Substitutions in a nanobody directed at a MuT/NUDIX protein

Target, a MuT/NUDIX protein or one domain of it: MLKIRKRRRSTAIIETPRGILVVAGRRGLYVLPGGGTNKGESITQAIVRELKEETGLIVTGARFLFEHAGHVQRAYSGIYFKDYHTVYLIKASGIARPLNEVKYINYYSPDSEIKLSRTTKEIIDRFYEFKRTII

Starting nanobody (VHH): QVQLVESGGGLVQPGGSLRLSCAASGFTVSNYWMSWVRQAPGEGFEWVSSIFGGVEINDGDSAKGRFTTSRDDAKNTLYLQMSNLQPEDTGVYYCATGWGYGDLSSIESWGQGTQVTVSS

Here is the predicted structure of the unmutated complex.
């Protein structure tokens, strides 16, 4: 019997003059900062915590953008999962640096050579489309 | 449609306390960046506080540790507890939803405001 585990993710778009902040673990595949909720934690509490833990950044503004469903993926254990992202546009203070599980930090722009996860690329593309509609 | 309705203002003597309420409808306050902003007679807007993800952000100069922002998620309501009020705290207090502290252009919705008057 095939079961798909659903995972709630908080996900941040942080625009800077250098581009959109992205982070990577040891494997060098870049994703937007964020992560899952802890027990008893709201999605907004999660993004505040994850940004501080991953980059040291302190949230000073936040705007909900959209919900984004990731793709079905298979874990090494054989369990299938699908991530559901609540995406926020974030203002932050401080200087981002790689902390804890994050090993690399980079800044994405459309002409970058940065290797993004499929879902991160989709979210960033939706963000750029969102911006053109608003502006 | 988003609606924000402030209440709890009034006349109070210096040193007194007030609790302002902001009842919200059309969205869930715990999922959004929420602010209290005030305007004294003849002056511009001044940020009082913001709250997001359980974290409160205050302007220490304005509030000087006298004001506390909280929310009741079951009632979808934002609160501003004000203590040791002084005449310079007089003004109209607005509940707002937006996404940037101190940035008027980031405000997407305002309430009607509630008058706070601190006078002997």
């Amino acid at each position: 019997m095939l079961k798909i585990r659903k995972r709630r993710r908080s996900t941040a778009i942080i625009e800077t003059p250098r581009g959109i902040l992205v982070v990577a673990g040891r494997r060098g595949l870049y994703v937007l900062p964020g992560g899952g909720t802890n027990k008893g934690e709201s999605i907004t509490q999660a993004i505040v915590r994850e940004l501080k833990e991953e980059t040291g950044l302190i949230v000073t503004g936040a705007r909900f953008l959209f919900e984004h469903a990731g793709h079905v993926q298979r874990a090494y254990s054989g369990i299938y999962f699908k991530d559901y992202h609540t995406v926020y546009l974030i203002k932050a203070s401080g200087i981002a640096r790689p902390l804890n599980e994050v090993k690399y930090i980079n800044y994405y722009s459309p002409d970058s050579e940065i290797k993004l996860s499929r879902t991160t690329k989709e979210i960033i593309d939706r963000f750029y489309e969102f911006k053109r509609t608003i502006i | 449609q988003v609606q924000l309705v402030e209440s709890g203002g009034g006349l109070v003597q210096p040193g007194g306390s007030l609790r302002l309420s902001c009842a919200a409808s059309g969205f869930t306050v715990s999922n959004y960046w929420m602010s209290w902003v005030r305007q004294a007679p003849g002056e511009g807007f001044e940020w009082v506080s913001s709250i997001f993800g359980g974290v409160e952000i205050n302007d220490g100069d304005s509030a000087k540790g006298r004001f506390t922002t909280s929310r009741d998620d079951a009632k979808n309501t934002l609160y501003l507890q004000m203590s040791n009020l002084q005449p310079e705290d007089t003004g109209v207090y607005y509940c707002a939803t937006g996404w940037g502290y101190g940035d008027l252009s980031s405000i997407e919705s305002w309430g009607q405001g509630t008058q706070v008057t601190v006078s002997s």

The site on the target spans a helix (Thr44, Gln45, Val48), the loop residue Ser42, and strands carrying Val59 to Arg63, Thr86 and Tyr88 to Lys91. All structures and outcomes here are computed predictions, not laboratory measurements. Numbering is sequential along each chain and follows no antibody scheme.

In the starting nanobody's first binding loop (CDR1), Ser30 and Asn31 make backbone hydrogen bonds to target Thr44 and Tyr88, respectively, while Trp33 covers target Thr60, Gly61 and Ala62. Phe52 of CDR2 sits between the helix and the strands. In CDR3, Trp99 pairs its backbone with that of target Ala62, and Asp103 and Glu108 form salt bridges with target Lys91 and Arg63. Each mutant is built on and compared with the running best, initially this design.

Ser30Phe, in CDR1, is predicted to impair binding. Serine bonds through its backbone to target Thr44, whereas the mutant has no reliable modelled placement. A bulky ring may suit this polar spot poorly.

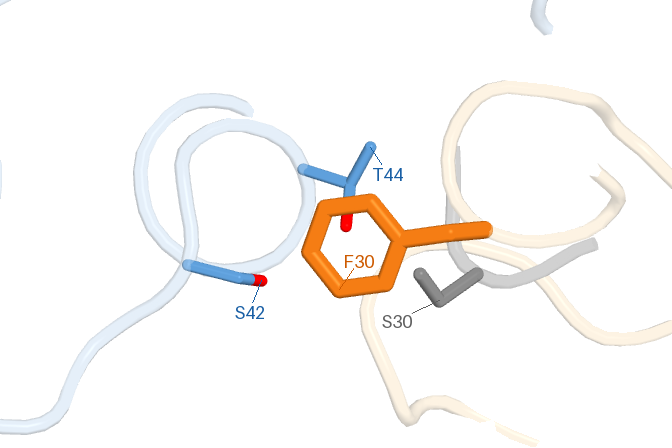
Ser30Phe beside target Ser42 and Thr44, with the old side chain gray, the new one orange and target residues blue. In every panel, a dashed line is a polar contact in that particular model; a bond that most other predictions lack is treated as absent in the text.

Gly53Ala, in CDR2, leaves predicted binding about the same and is not kept. Glycine only grazes target Thr44, Gln45 and Val48, while alanine rests against the first two. Binder Tyr101 gains a backbone bond to target Thr60, but binder Ser30 loses its bond to Thr44 and binder Phe52 its contact with target Val59. These changes may cancel out.

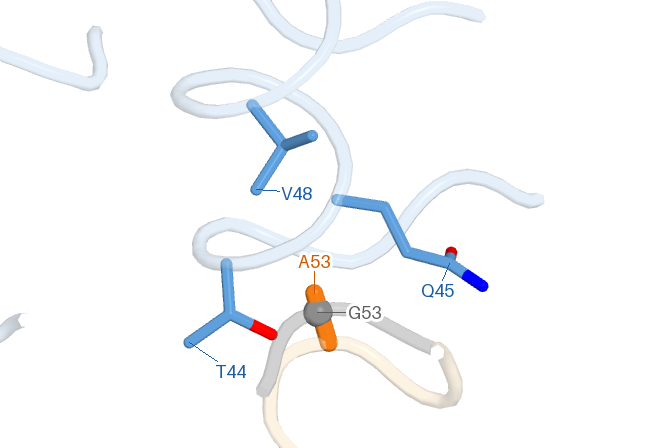
Gly53Ala with target Thr44, Gln45 and Val48.

Gly98Phe, in CDR3, is far inferior by the score. The glycine makes only marginal contact with target Ala62, and the mutant cannot be placed with confidence. Lost contacts explain little, though the loop may need glycine's small size or flexibility to position neighbouring Trp99.

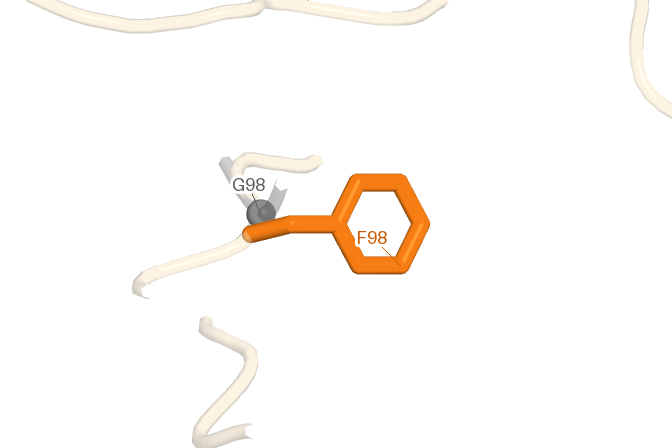
Gly98Phe laid onto the earlier design's pose, with no target residue near enough to draw.

Asp103Phe, also in CDR3, is predicted to diminish binding sharply. It removes the carboxylate that pairs with target Lys91, and no dependable complex emerges. Losing the charge, adding a bulky hydrophobic group, or both could be responsible.

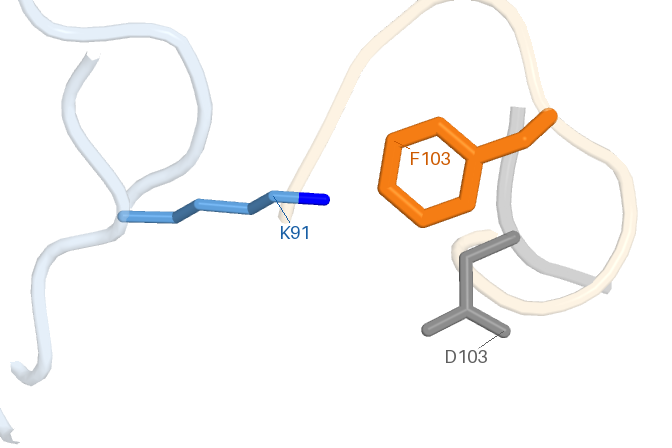
Asp103Phe with target Lys91.

Ser30Lys is inferior by the score. The backbone bond to target Thr44 survives, so the contacts do not explain the decline. One possibility is that a positive charge is unwelcome near the start of the target helix.

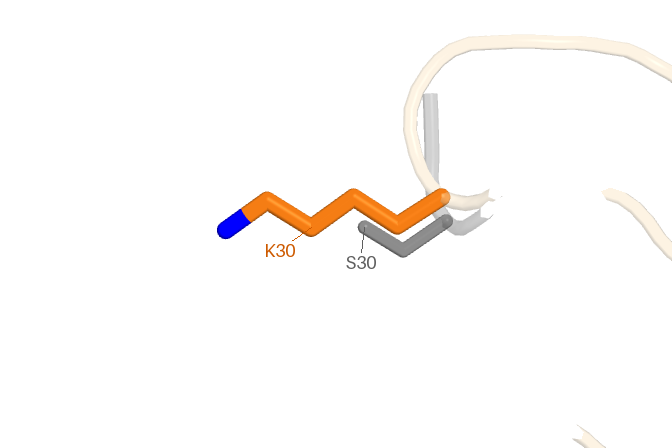
Ser30Lys, with no target residue close enough to show.

Asn31Trp, in CDR1, is predicted to impair binding. Asparagine makes a backbone bond to target Tyr88, but with tryptophan the binding geometry is uncertain. The indole may be too large to fit here.

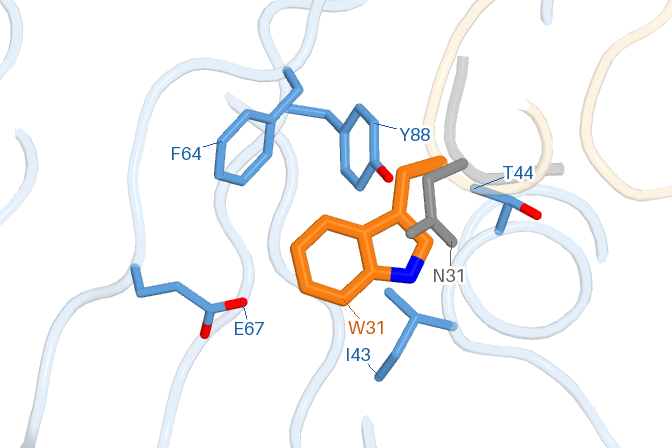
Asn31Trp among target Ile43, Thr44, Phe64, Glu67 and Tyr88.

Phe52Tyr, in CDR2, is predicted to impair binding severely. Phenylalanine fills a mostly hydrophobic pocket of target Thr44, Ile47, Val48, Val59, Ala62 and Tyr88, and the mutant finds no convincing fit. Tyrosine adds only a hydroxyl, which suggests that the pocket lacks either room or a hydrogen-bond partner for it.

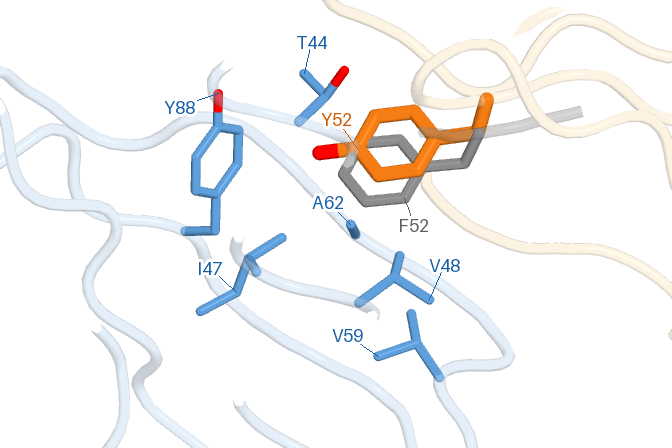
Phe52Tyr with target Thr44, Ile47, Val48, Val59, Ala62 and Tyr88.

Trp33Phe, in CDR1, is predicted to improve binding and becomes the running best. The smaller ring covers the same target residues, Thr60, Gly61 and Ala62, and binder Tyr101 gains a bond between its backbone and that of Thr60. Phenylalanine may let CDR3 settle against the strand while preserving the existing packing.

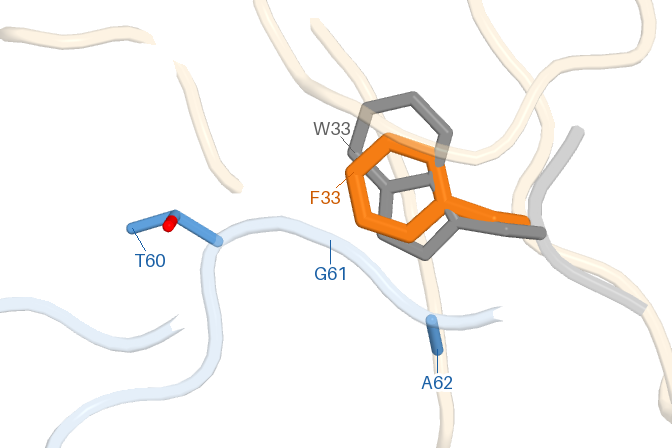
Trp33Phe with target Thr60, Gly61 and Ala62.

Ser30Glu with Asn31Met is superior by the score, and both join Phe33 in the running best. The backbone bonds to target Thr44 and Tyr88 persist, and Glu30 adds hydrogen bonds to target Ser42 and Thr44. A carboxylate plausibly suits these hydroxyls at the helix's partly positive amino end, consistent with the lysine result. Because the substitutions arrive together, neither can be credited alone.

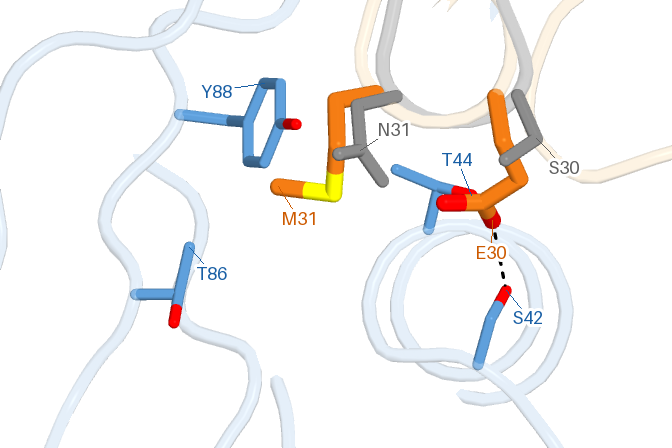
Ser30Glu and Asn31Met with target Ser42, Thr44, Thr86 and Tyr88.

Glu30Val, combined with Tyr101Phe in CDR3, is predicted to diminish binding. Valine keeps the backbone bond to target Thr44 but cannot make the side-chain bonds to Ser42 and Thr44. Phe101 keeps the backbone pairing with target Thr60 but loses tyrosine's packing there, while binder Met31 gains contact with target Ile43. Either substitution could account for the decline.

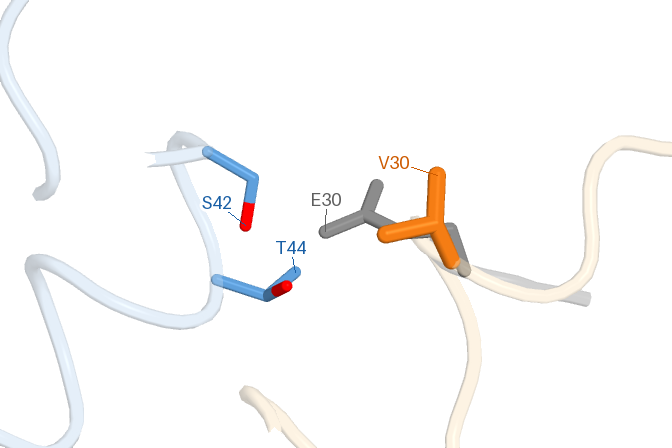
Glu30Val with target Ser42 and Thr44.

Ile57His, in CDR2, is inferior by the score. Both side chains lie against target Thr60, and histidine adds a hydrogen bond to the backbone of target Val59. The contacts alone do not explain the result, but the new bond may not repay the cost of stripping water from a polar ring.

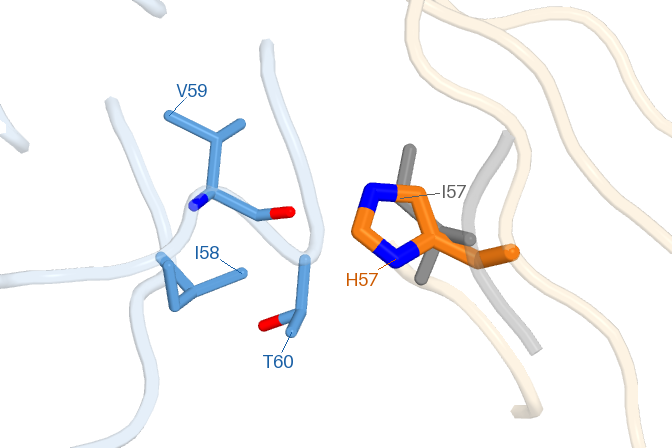
Ile57His with target Ile58, Val59 and Thr60.

Ile57Lys is predicted to impair binding. Isoleucine's packing against target Thr60 disappears, and lysine forms no lasting contact in its place. Together with histidine, this suggests a preference for a nonpolar side chain here.

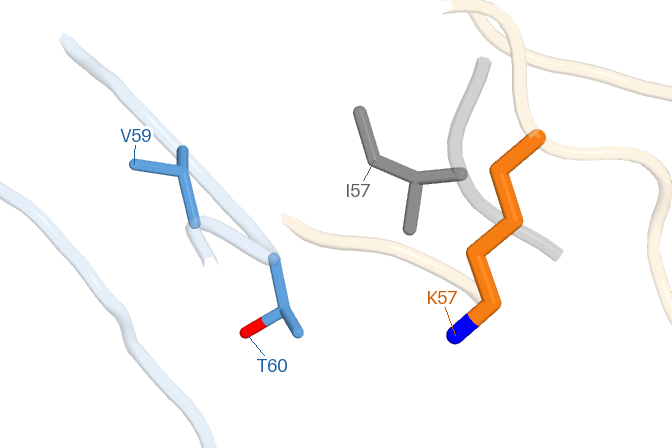
Ile57Lys with target Val59 and Thr60.

Phe33His is predicted to diminish binding greatly. Histidine only skims target Thr60, Gly61 and Ala62, and binder Tyr101 loses its backbone bond to Thr60. The flat patch around the glycine seems to need a more hydrophobic ring.

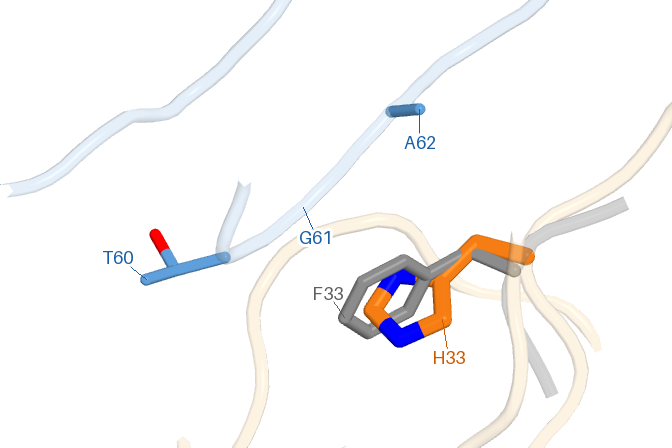
Phe33His with target Thr60, Gly61 and Ala62.

Gly100Ile, in CDR3, is predicted to boost binding and is carried forward alongside Glu30, Met31 and Phe33. Glycine scarcely reaches target Thr60 and Gly61, whereas isoleucine leans on target Lys91. The gain probably comes from nonpolar contact with the hydrocarbon part of that lysine, and perhaps from a stiffer loop.

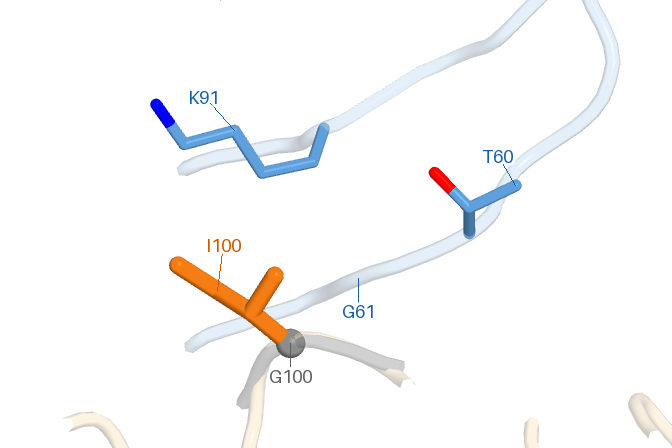
Gly100Ile with target Thr60, Gly61 and Lys91.

Trp99Phe, in CDR3, is inferior by the score. Phenylalanine retains the backbone bond to target Ala62 and the packing against Ala62 and Arg63, but loses target Leu89 and Lys91. The larger indole appears necessary to span both strands.

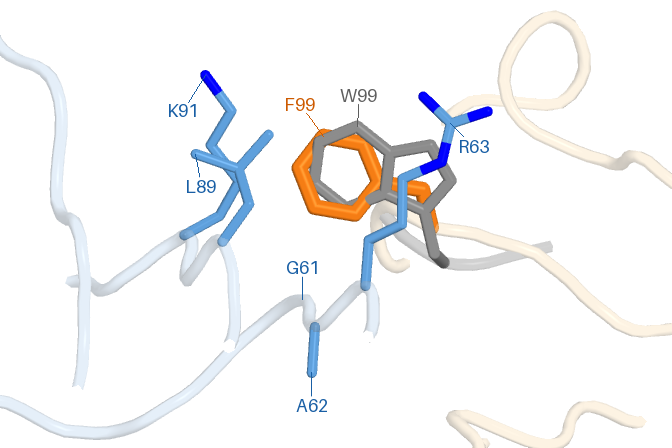
Trp99Phe with target Gly61, Ala62, Arg63, Leu89 and Lys91.

Glu108Asp, in CDR3, is about level by the score, so glutamate stays. The shorter side chain gives up the salt bridge to target Arg63 and holds no other stable contact. That bridge therefore seems to contribute little.

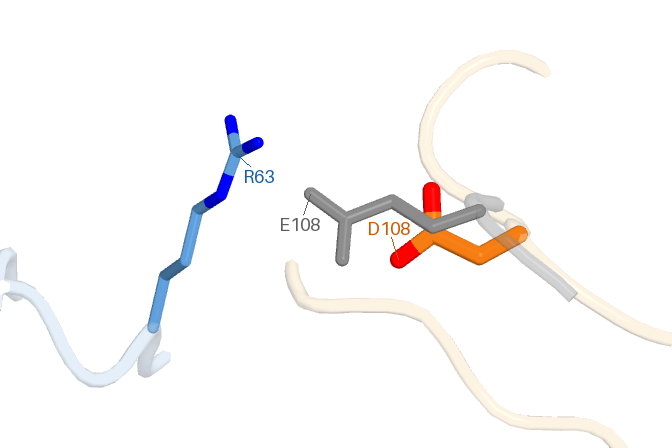
Glu108Asp with target Arg63.

Phe33Arg is predicted to impair binding severely. A flexible, charged chain replaces the ring over target Thr60, Gly61 and Ala62, and the complex can no longer be modelled reliably. This again points to a need for nonpolar cover on that patch.

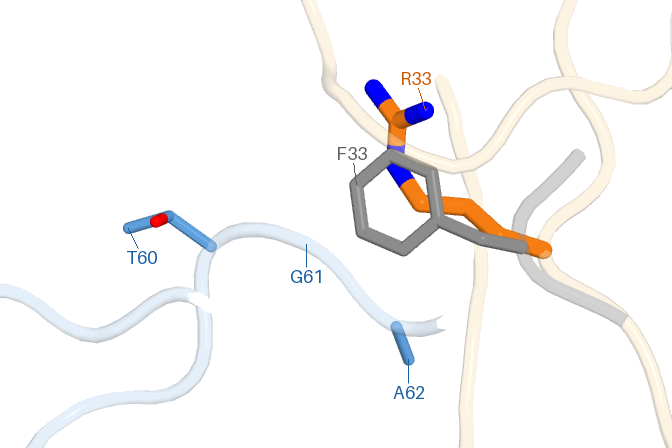
Phe33Arg with target Thr60, Gly61 and Ala62.

Phe33Asn with Ile100Tyr is far inferior by the score. Asn33 keeps contact with target Ala62 but not Thr60 or Gly61, and binder Tyr101 loses its backbone bond to Thr60. Tyr100 touches target Leu89 as well as Lys91, and binder Glu30 gains packing against target Ser42. The other polar replacements at position 33 make asparagine the likelier cause, although the two effects are not separated.

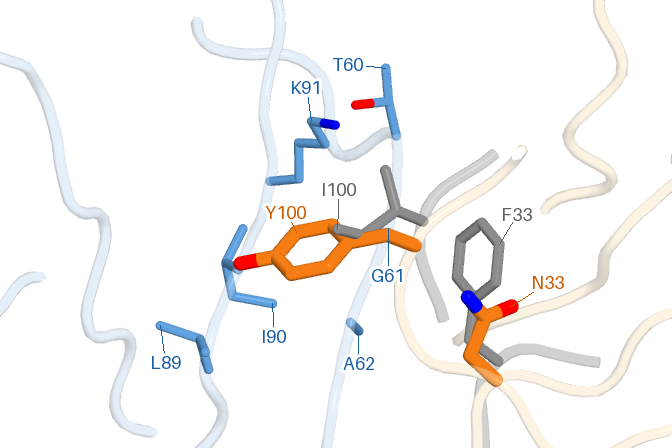
Phe33Asn and Ile100Tyr with target Thr60 to Ala62 and Leu89 to Lys91.

The best design overall carries Ser30Glu, Asn31Met, Trp33Phe and Gly100Ile. It is far superior to the start by the score, and its interface is modelled with confidence.

Final nanobody: QVQLVESGGGLVQPGGSLRLSCAASGFTVEMYFMSWVRQAPGEGFEWVSSIFGGVEINDGDSAKGRFTTSRDDAKNTLYLQMSNLQPEDTGVYYCATGWIYGDLSSIESWGQGTQVTVSS

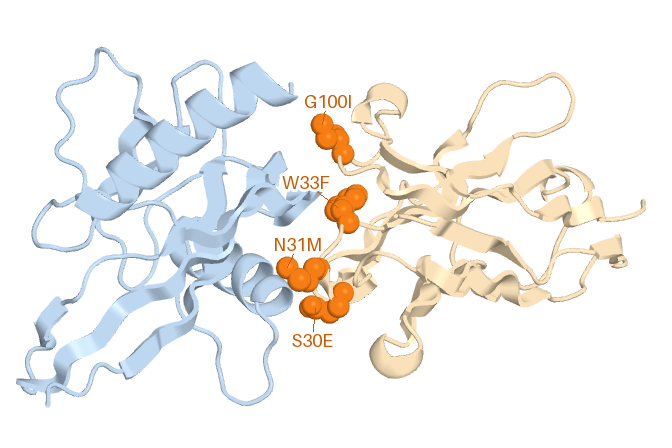
The whole final complex, with the target pale blue, the binder pale orange and side chains that differ from the start as orange spheres.

Against this target, the predictions favor a binder with an aromatic core of closely matched sizes: Phe52 in the pocket between helix and strands, Phe33 over target Thr60 to Ala62, and Trp99 reaching target Leu89 and Lys91. Backbone bonds from binder positions 99 and 101 hold CDR3 along the target strand. Around this core, they favor nonpolar isoleucines at binder positions 57 and 100, and the pair of Glu30 and Met31, with the acid bonding to target Ser42 and Thr44. Binder positions 53 and 108 tolerate the small changes tried.

The predictions disfavor polar or charged residues at binder positions 33 and 57, a hydroxyl on the ring at 52, a smaller ring at 99, lysine at 30, and bulky aromatics at 30, 31, 98 or 103. Asp103 is best retained on this evidence, although its starting salt bridge is not among the final design's main contacts.